# Three Helices on a DUF6362 Protein: Reading a Minibinder Interface

## The two chains and the site

Target, a DUF6362 domain-containing protein from a Bathymodiolus platifrons methanotrophic gill symbiont: MSWTEKMVAERFEACVKTLRKLPAVRMGGYVSAWPDIVYTPKEINRQEPKPIRFTALPDEITRMEETLTWIHWVNEAERHLIWLRAYRVPWRVVARKTGVPRTSAQRYWEEALRKIARCLEAERNAA

Binder, the starting 64-residue design: MEFEEMFFLHFLRFYFRRSKENSPKIREIVREGYRDFTEAPGEDPDEVLLRFLKRLREAKKEEQ

In silico complex, binder last:
């Protein structure tokens, strides 16, 4: 089965879905919290995570690890578009955040997904 | 906040919470990844993440 732009986009969306199943990380304190996270679980428990109906499965983590390696095939601007759309940010907002007109942002996003799909096909065929 | 930085922090937390299930090599990689993330000012978070994932994959292959 050949990789398509749609399949690539869906894998990045799956990364976001898997991330939401993980416990929240307090961004402002992550550096100072490292020993506490590893050695003091009570500080982690003081965070108020969303109620979690689903826990990330090991296979979901593995798929996320794999998908994240694909970002080396695209540049920083392309990665930003991919992630905004993986979070399902509306194109109107994507255009505002990036300073790129909506139709151009959509085209660049599609081209970035196509680059990834072509690289995945090249790796599969080189075996 | 960059998206790759968020994924990296969650990976570190995932592996720390399972540290007794991790091999010594995996625990070392996780500690180095945290150090690289916290002590490498100005380094692109995407590059830190990619380096971590590469090391992790290599270690997992060696353990199989």
């Amino acid at each position: 089965m050949s990789w398509t732009e749609k399949m690539v986009a869906e894998r990045f969306e799956a990364c976001v879905k898997t991330l939401r199943k993980l416990p929240a990380v307090r961004m402002g304190g992550y550096v100072s919290a490292w020993p506490d996270i590893v050695y003091t679980p009570k500080e982690i428990n003081r965070q108020e995570p969303k109620p979690i109906r689903f826990t990330a499965l090991p296979d979901e983590i593995t798929r996320m690890e794999e998908t994240l390696t694909w970002i080396h095939w695209v540049n920083e601007a392309e990665r930003h578009l991919i992630w905004l759309r993986a979070y399902r940010v509306p194109w109107r907002v994507v255009a505002r955040k990036t300073g790129v007109p909506r139709t151009s942002a959509q085209r660049y996003w599609e081209e970035a997904l196509r680059k990834i799909a072509r690289c995945l096909e090249a790796e599969r065929n080189a075996a | 906040m960059e998206f790759e930085e968020m994924f990296f922090l969650h990976f570190l937390r995932f592996y720390f919470r399972r540290s007794k299930e991790n091999s010594p090599k995996i625990r070392e990689i996780v500690r180095e990844g945290y150090r690289d993330f916290t002590e490498a000012p100005g380094e692109d978070p995407d590059e830190v993440l990619l380096r971590f994932l590469k090391r992790l994959r290599e270690a997992k292959k060696e353990e199989q």

The structures and the binding effects described here are all computed predictions; none has been measured.

The site on the target combines helices and loops. Its helices supply a greasy patch, C15, L19, M64, L68 and W83, with charged E65, E66, E76 and R79 around it. Its loops add L22, P23, V25, M27, W34 and P35. The binder is a three-helix protein. Helix 1 covers most of the site: F7 sits in the greasy patch, while L9, H10 and R13 meet the loops. Helix 3 runs along T69, I71, H72 and R79, and helix 2 reaches the loops through Y34 and F37.

## Helix 1 at the loops and the greasy patch

Suppose someone swapped in H10M, R13Y and F16W together. Would that be an upgrade for binding? No, a predicted downgrade, so the starting design stays the best so far. All three residues are on helix 1. H10 lies against the target's L19, L22 and V25 and hydrogen-bonds to the backbone of P23; R13 touches P23 and V25 and hydrogen-bonds to the backbone of A24; F16 meets W34. The variant has no reliable modelled pose, so its new contacts are unknown. Losing two polar side chains that hold the loop backbone may hurt, but the swaps can't be separated.

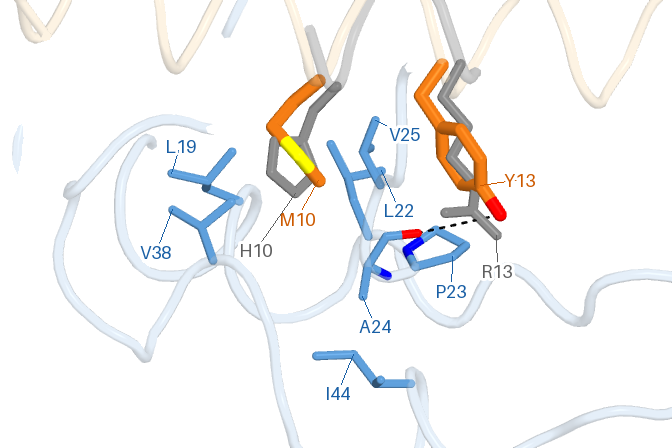
Close-up of H10M and R13Y, with the old side chains gray, the new ones orange, and target residues including L19, L22, P23, A24 and V25 blue. The close-ups each come from a single predicted structure, whose polar contacts are dashed; the description keeps to bonds found in a majority of the models.

Could you kindly advise me whether F7L weakens or strengthens the grip of this binder on the target? The prediction is that it weakens it, and the swap is not kept. F7, on helix 1, touches C15, L19, M64, L68 and W83, the heart of the greasy patch. The model is too uncertain to show what L7 does there. Leucine is still hydrophobic but lacks an aromatic ring, so it probably fills this space less well.

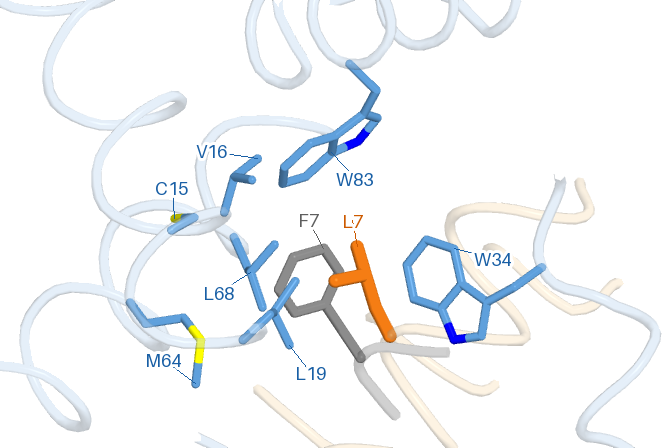
Close-up of F7L beside target residues C15, L19, M64, L68 and W83.

Is the V30K variant an improvement over the best design so far? No, it's a predicted step backward, and V30 stays. This helix 2 residue has no lasting contact with the target, and the variant's pose can't be trusted enough to say whether K30 makes one. The contacts therefore offer no explanation.

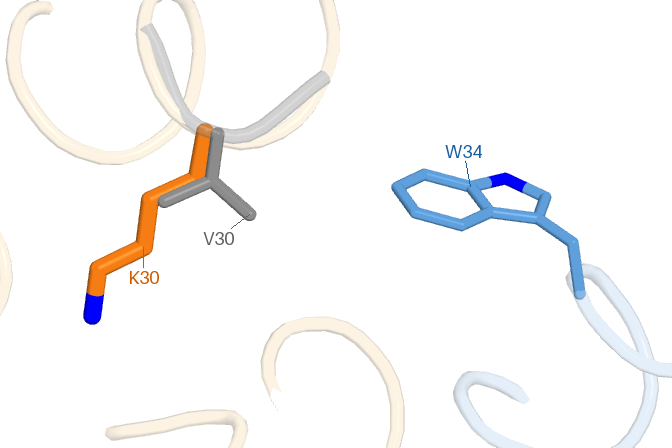
Close-up of V30K, with the variant laid onto the earlier design's pose and target residue W34 drawn.

What happens to affinity for the target when F7V is introduced into the binder? Affinity is expected to fall, and F7 remains. The phenylalanine gives up the same five neighbors, C15, L19, M64, L68 and W83, to a much smaller side chain. Again there is no dependable pose for the newcomer. As with leucine, lost bulk and aromaticity are a plausible cause.

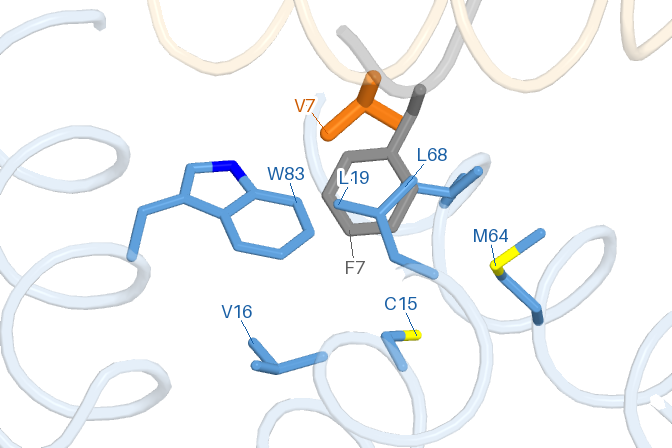
Close-up of F7V beside target residues C15, V16, L19, M64, L68 and W83.

Suppose L9I, F16L and L49I went in together. Would that be an upgrade? No, a downgrade by prediction, and none of the three is carried forward. On helix 1, L9 rests on V25, M27 and Y30, and F16 on W34; L49, on helix 3, has no stable target contact. The variant's own contacts can't be read with confidence. F16L removes an aromatic ring next to W34, which may matter, but the trio leaves each swap's share unknown.

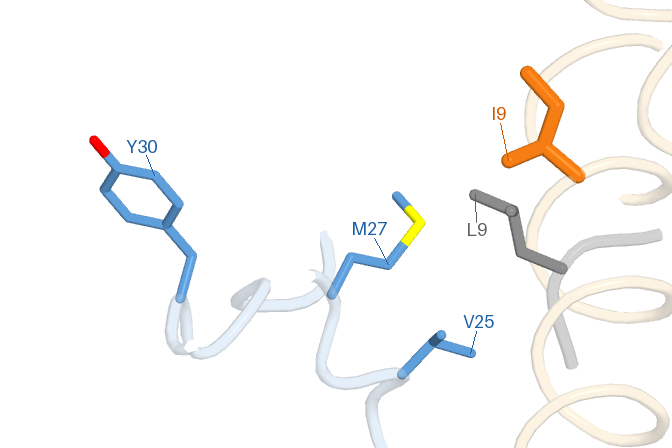
Close-up of L9I with target residues V25, M27 and Y30.

## Helix 3 beside I71 and R79

Does L50V weaken or strengthen the binder's grip on the target? It strengthens it, according to the prediction, and V50 joins the best design so far. On helix 3, the old leucine and the new valine touch the same residues, T69, I71 and H72. Elsewhere, R57 gains contact with E66, while M1 loses M27 and F3 loses L84. This mixed exchange doesn't explain the gain, though the slimmer side chain clearly keeps its local contacts.

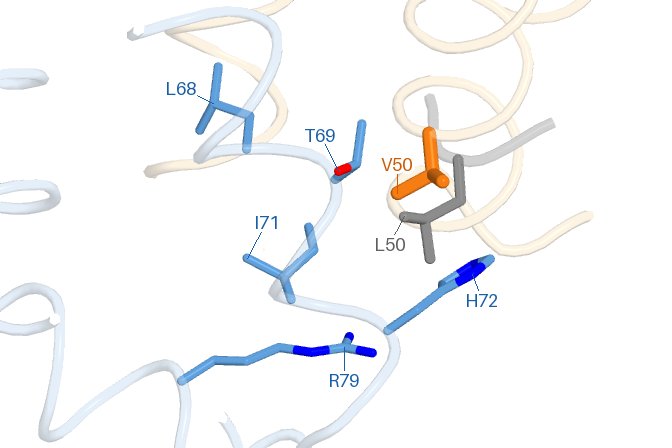
Close-up of L50V beside target residues L68, T69, I71, H72 and R79.

Is the D46V variant an improvement over the best design so far? Yes, and a large one by prediction, so V46 is carried forward. At this helix 3 position, D46 forms a salt bridge with R79 and also touches I71. V46 gives up the salt bridge but stays against both residues. A nonpolar side chain probably suits I71 better, and here that seems to outweigh the lost charge pairing.

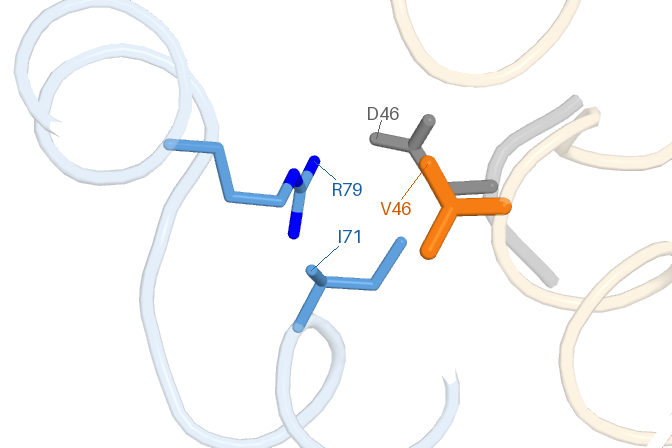
Close-up of D46V with target residues I71 and R79.

## The binder's first residue and helix 1

What happens to affinity when M1P is introduced? Affinity is predicted to rise, and P1 is kept. The first residue sits in a loop ahead of helix 1, where both methionine and proline make only slight contact with E76. Nothing in the contacts accounts for the improvement.

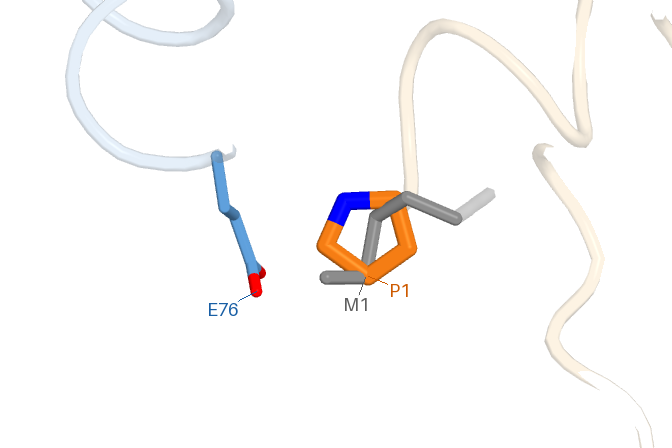
Close-up of M1P with target residue E76.

Suppose someone swapped in E4R, M6A and R13F, all on helix 1. Would binding benefit? No, the prediction is a severe downgrade, and the best design so far is unchanged. E4 touches I71 and hydrogen-bonds to W83; R4 instead forms a salt bridge with E76. M6 leaves L19 when it becomes alanine, and F13 loses R13's contact with V25 and hydrogen bond to the backbone of A24. The whole pose shifts: R57 gains E65 and E66, but F7 loses C15, L9 loses M27 and F14 loses I61. The lost contacts are a likely cause, though no single swap can be blamed.

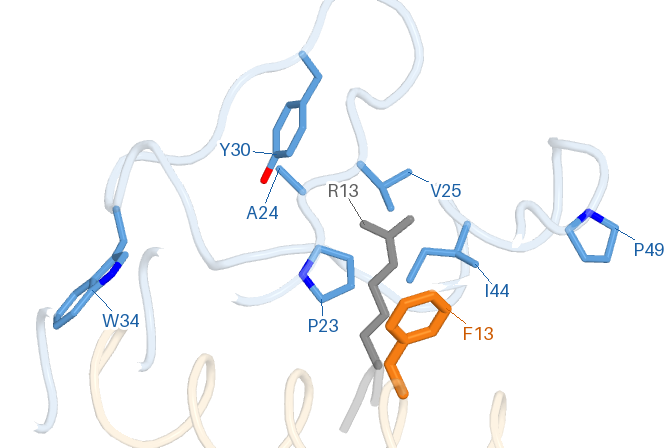
Close-up of R13F with target residues including P23, A24, V25, Y30 and W34.

Could H10K tighten the binder's hold, or does it loosen it? It loosens it, by prediction, so H10 stays. Both side chains lie against L19, L22 and V25, and K10 adds a hydrogen bond to the backbone of L19. Further gains appear between F14 and L22, R17 and P23, and R57 and E66. The contact tally looks favorable, so it doesn't explain the loss; perhaps lysine's charge is costly beside such nonpolar neighbors.

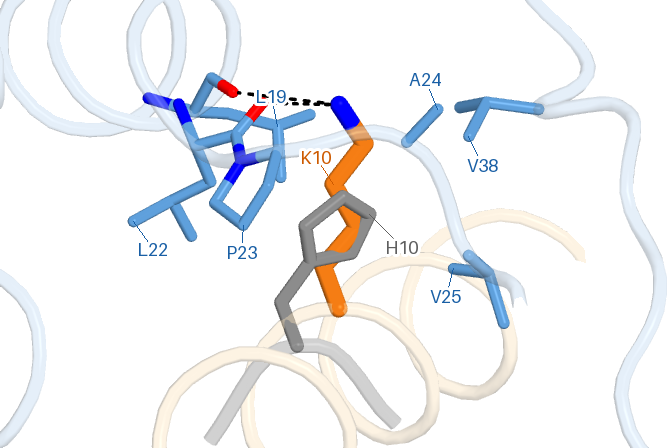
Close-up of H10K with target residues L19, L22, P23, A24, V25 and V38.

Is the F7W variant better than the best design so far? No, it's a long step backward in the prediction, and F7 remains. W7 keeps all five of phenylalanine's contacts, C15, L19, M64, L68 and W83, and adds V16. Nearby, F14 gains L22 while H10 loses it. Tryptophan is aromatic but larger, so the likely problem is too much bulk for this part of the patch.

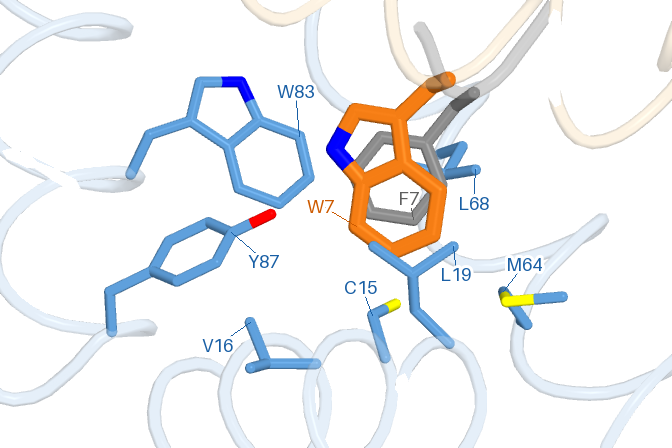
Close-up of F7W beside target residues C15, V16, L19, M64, L68, W83 and Y87.

## Helices 1 and 3 around the charged rim

What happens to affinity when F16Y, V46F and R57T are introduced together? Affinity is predicted to fall sharply, and all three are dropped. In the best design so far, F16 on helix 1 has no lasting target contact. On helix 3, V46 lies against I71 and R79, and R57 only grazes T69. The variant's pose is too uncertain to interpret. V46F puts a much larger side chain at a working contact, which could be harmful, but the combination hides each swap's effect.

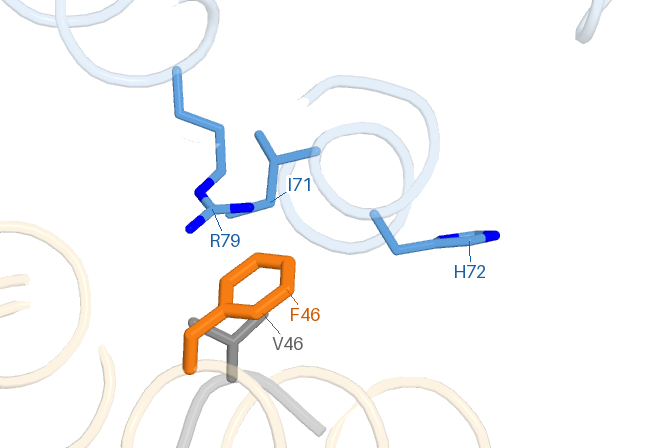
Close-up of V46F with target residues I71, H72 and R79.

Suppose someone swapped in L56E. Would that be an upgrade? No, a steep downgrade by prediction, so L56 stays. This helix 3 leucine makes light contact with the target's E65. No trustworthy pose shows where E56 goes, but a second negative charge near E65 would probably be repelled.

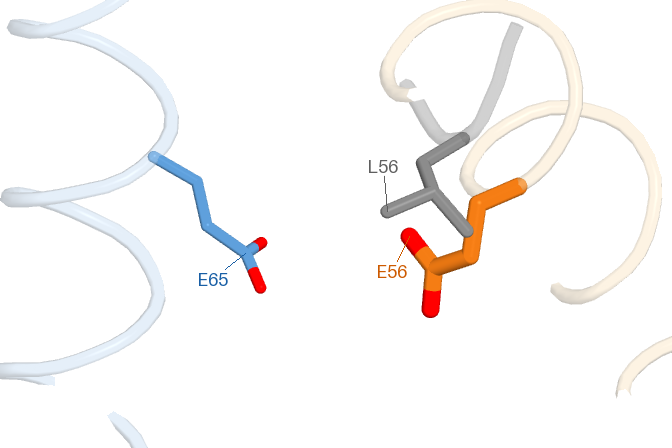
Close-up of L56E with target residue E65.

Does L12Y weaken or strengthen the grip? It weakens it greatly, the prediction says, and L12 is retained. Neither side chain at this helix 1 position has a stable target contact. The variant even gains contacts elsewhere, F14 with L22, V46 with H72 and K54 with T69, so the interface doesn't explain the drop.

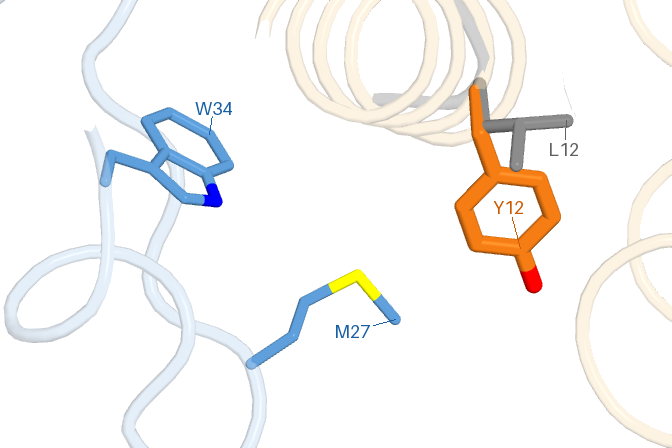
Close-up of L12Y with target residues M27 and W34.

Is the E4R variant, this time with no other swap, an improvement? No, it's predicted to be far worse, and E4 stays. The glutamate touches I71 and hydrogen-bonds to W83. R4 loses both, gaining a salt bridge with E76 but sitting near like-charged R79. F14 gains L22, while F7 loses C15 and M64. Repulsion from R79 and the lost contacts probably outweigh the new salt bridge. This swap alone could account for much of the earlier trio's fall, though M6A and R13F remain untested singly.

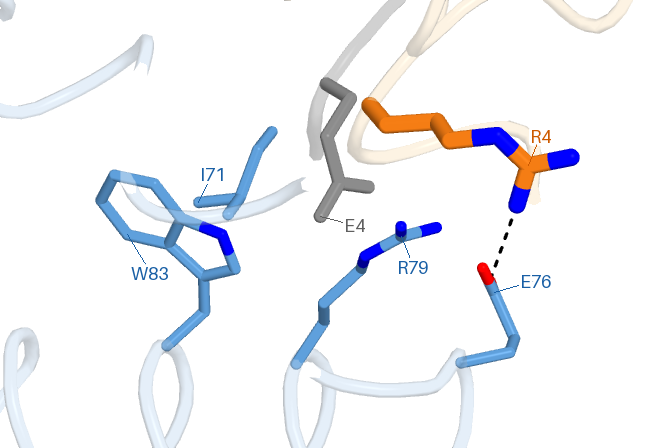
Close-up of E4R with target residues I71, E76, R79 and W83.

What happens to affinity when E5Q, S19K and R57L go in together? Affinity is predicted to rise, and all three join the best design so far. On helix 1, Q5 gains a faint contact with W34, while position 19 has no lasting target contact before or after. On helix 3, R57 only brushes T69, whereas L57 lies against E65 and E66. K60 also gains a hydrogen bond to T62. These added contacts may help, but the credit can't be divided among the swaps.

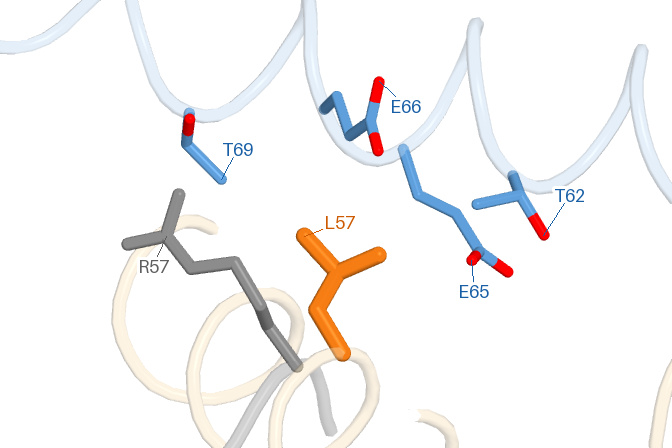
Close-up of R57L with target residues T62, E65, E66 and T69.

## The loop side and helix 2

Suppose E2M, L9Y and E47Q were swapped in. Would that be an upgrade? No, more of a wash by prediction, and the best design so far is left as it is. On helix 1, M2 loses E2's contact with P35, and Y9 keeps V25 and W34 but trades M27 for I37. On helix 3, position 47 just grazes H72 either way. E4 moves from an unfavorable approach to E76 into a salt bridge with R79, F14 gains L22, and Y34 gains V38. Gains and losses may roughly cancel.

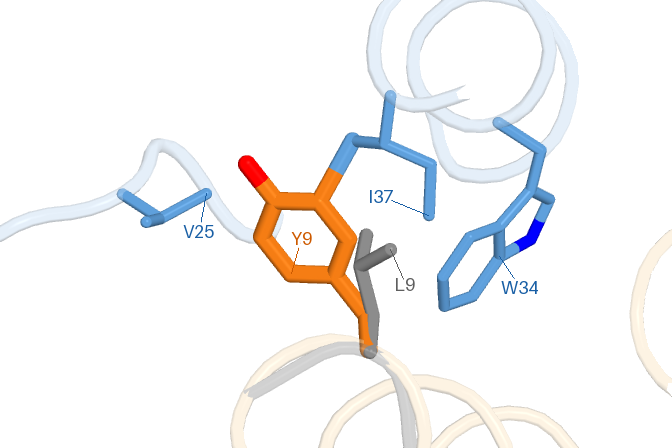
Close-up of L9Y, with the old binder laid onto the new pose and target residues V25, W34 and I37 drawn.

Does T38V weaken or strengthen the grip on the target? Neither; the predicted grip is essentially unchanged, and T38 is kept. Neither side chain at this helix 2 position has a lasting target contact. V50 gains I71, without a visible benefit. Little effect is unsurprising at a position that doesn't touch the target.

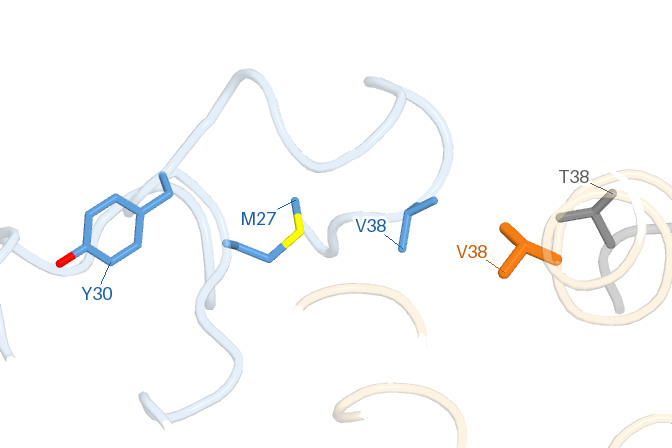
Close-up of T38V with target residues M27, Y30 and V38.

## The overall best

The best design overall carries M1P, E5Q, S19K, D46V, L50V and R57L, and is predicted to bind far better than the start. Its interface is modelled with confidence.

Final binder: PEFEQMFFLHFLRFYFRRKKENSPKIREIVREGYRDFTEAPGEDPVEVLVRFLKRLLEAKKEEQ

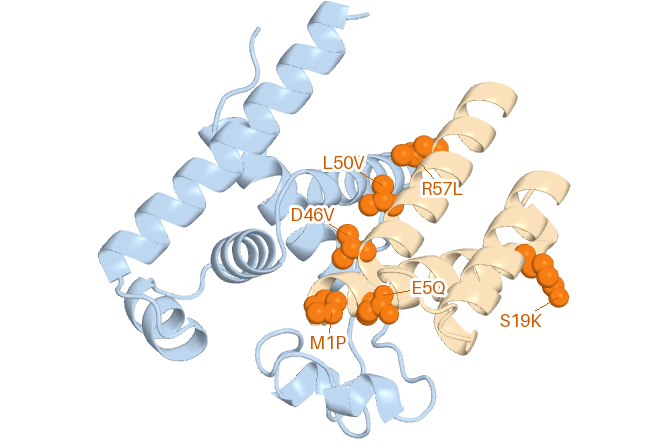
The whole final complex, with the target pale blue, the binder pale orange, and the side chains that differ from the start shown as orange spheres.

## What this target wants from a binder

The predictions favor a hydrophobic helix 1 seated in the target's greasy patch. Position 7 is the clearest case: phenylalanine outranks leucine, valine and tryptophan, so both ring and size seem to count. F3, M6, F11 and F14 also make nonpolar contacts, though only M6 was changed, and only in company.

Position 4 favors glutamate, which reaches I71 and W83; arginine there is best avoided. At position 10, histidine is preferred to lysine, while methionine was tried only alongside other swaps. Position 9 rests on the loops, but its isoleucine and tyrosine variants both came in groups, so its preference stays open. So does that of position 13.

On helix 3, valine is favored at 46 and 50, near I71. The lesson from 46 is that a salt bridge with R79 can be worth less than a nonpolar contact. Leucine at 57 belongs to a favorable trio but isn't proven alone. K60 suits its place, pairing with E65 and reaching T62, while adding negative charge at 56, near E65, is best avoided.

Finally, positions without target contact still deserve care. Lysine at 30 and tyrosine at 12 are both predicted to hurt, whereas valine at 38 changes little. Counting contacts alone would have missed this, and would also have misjudged F7W and H10K.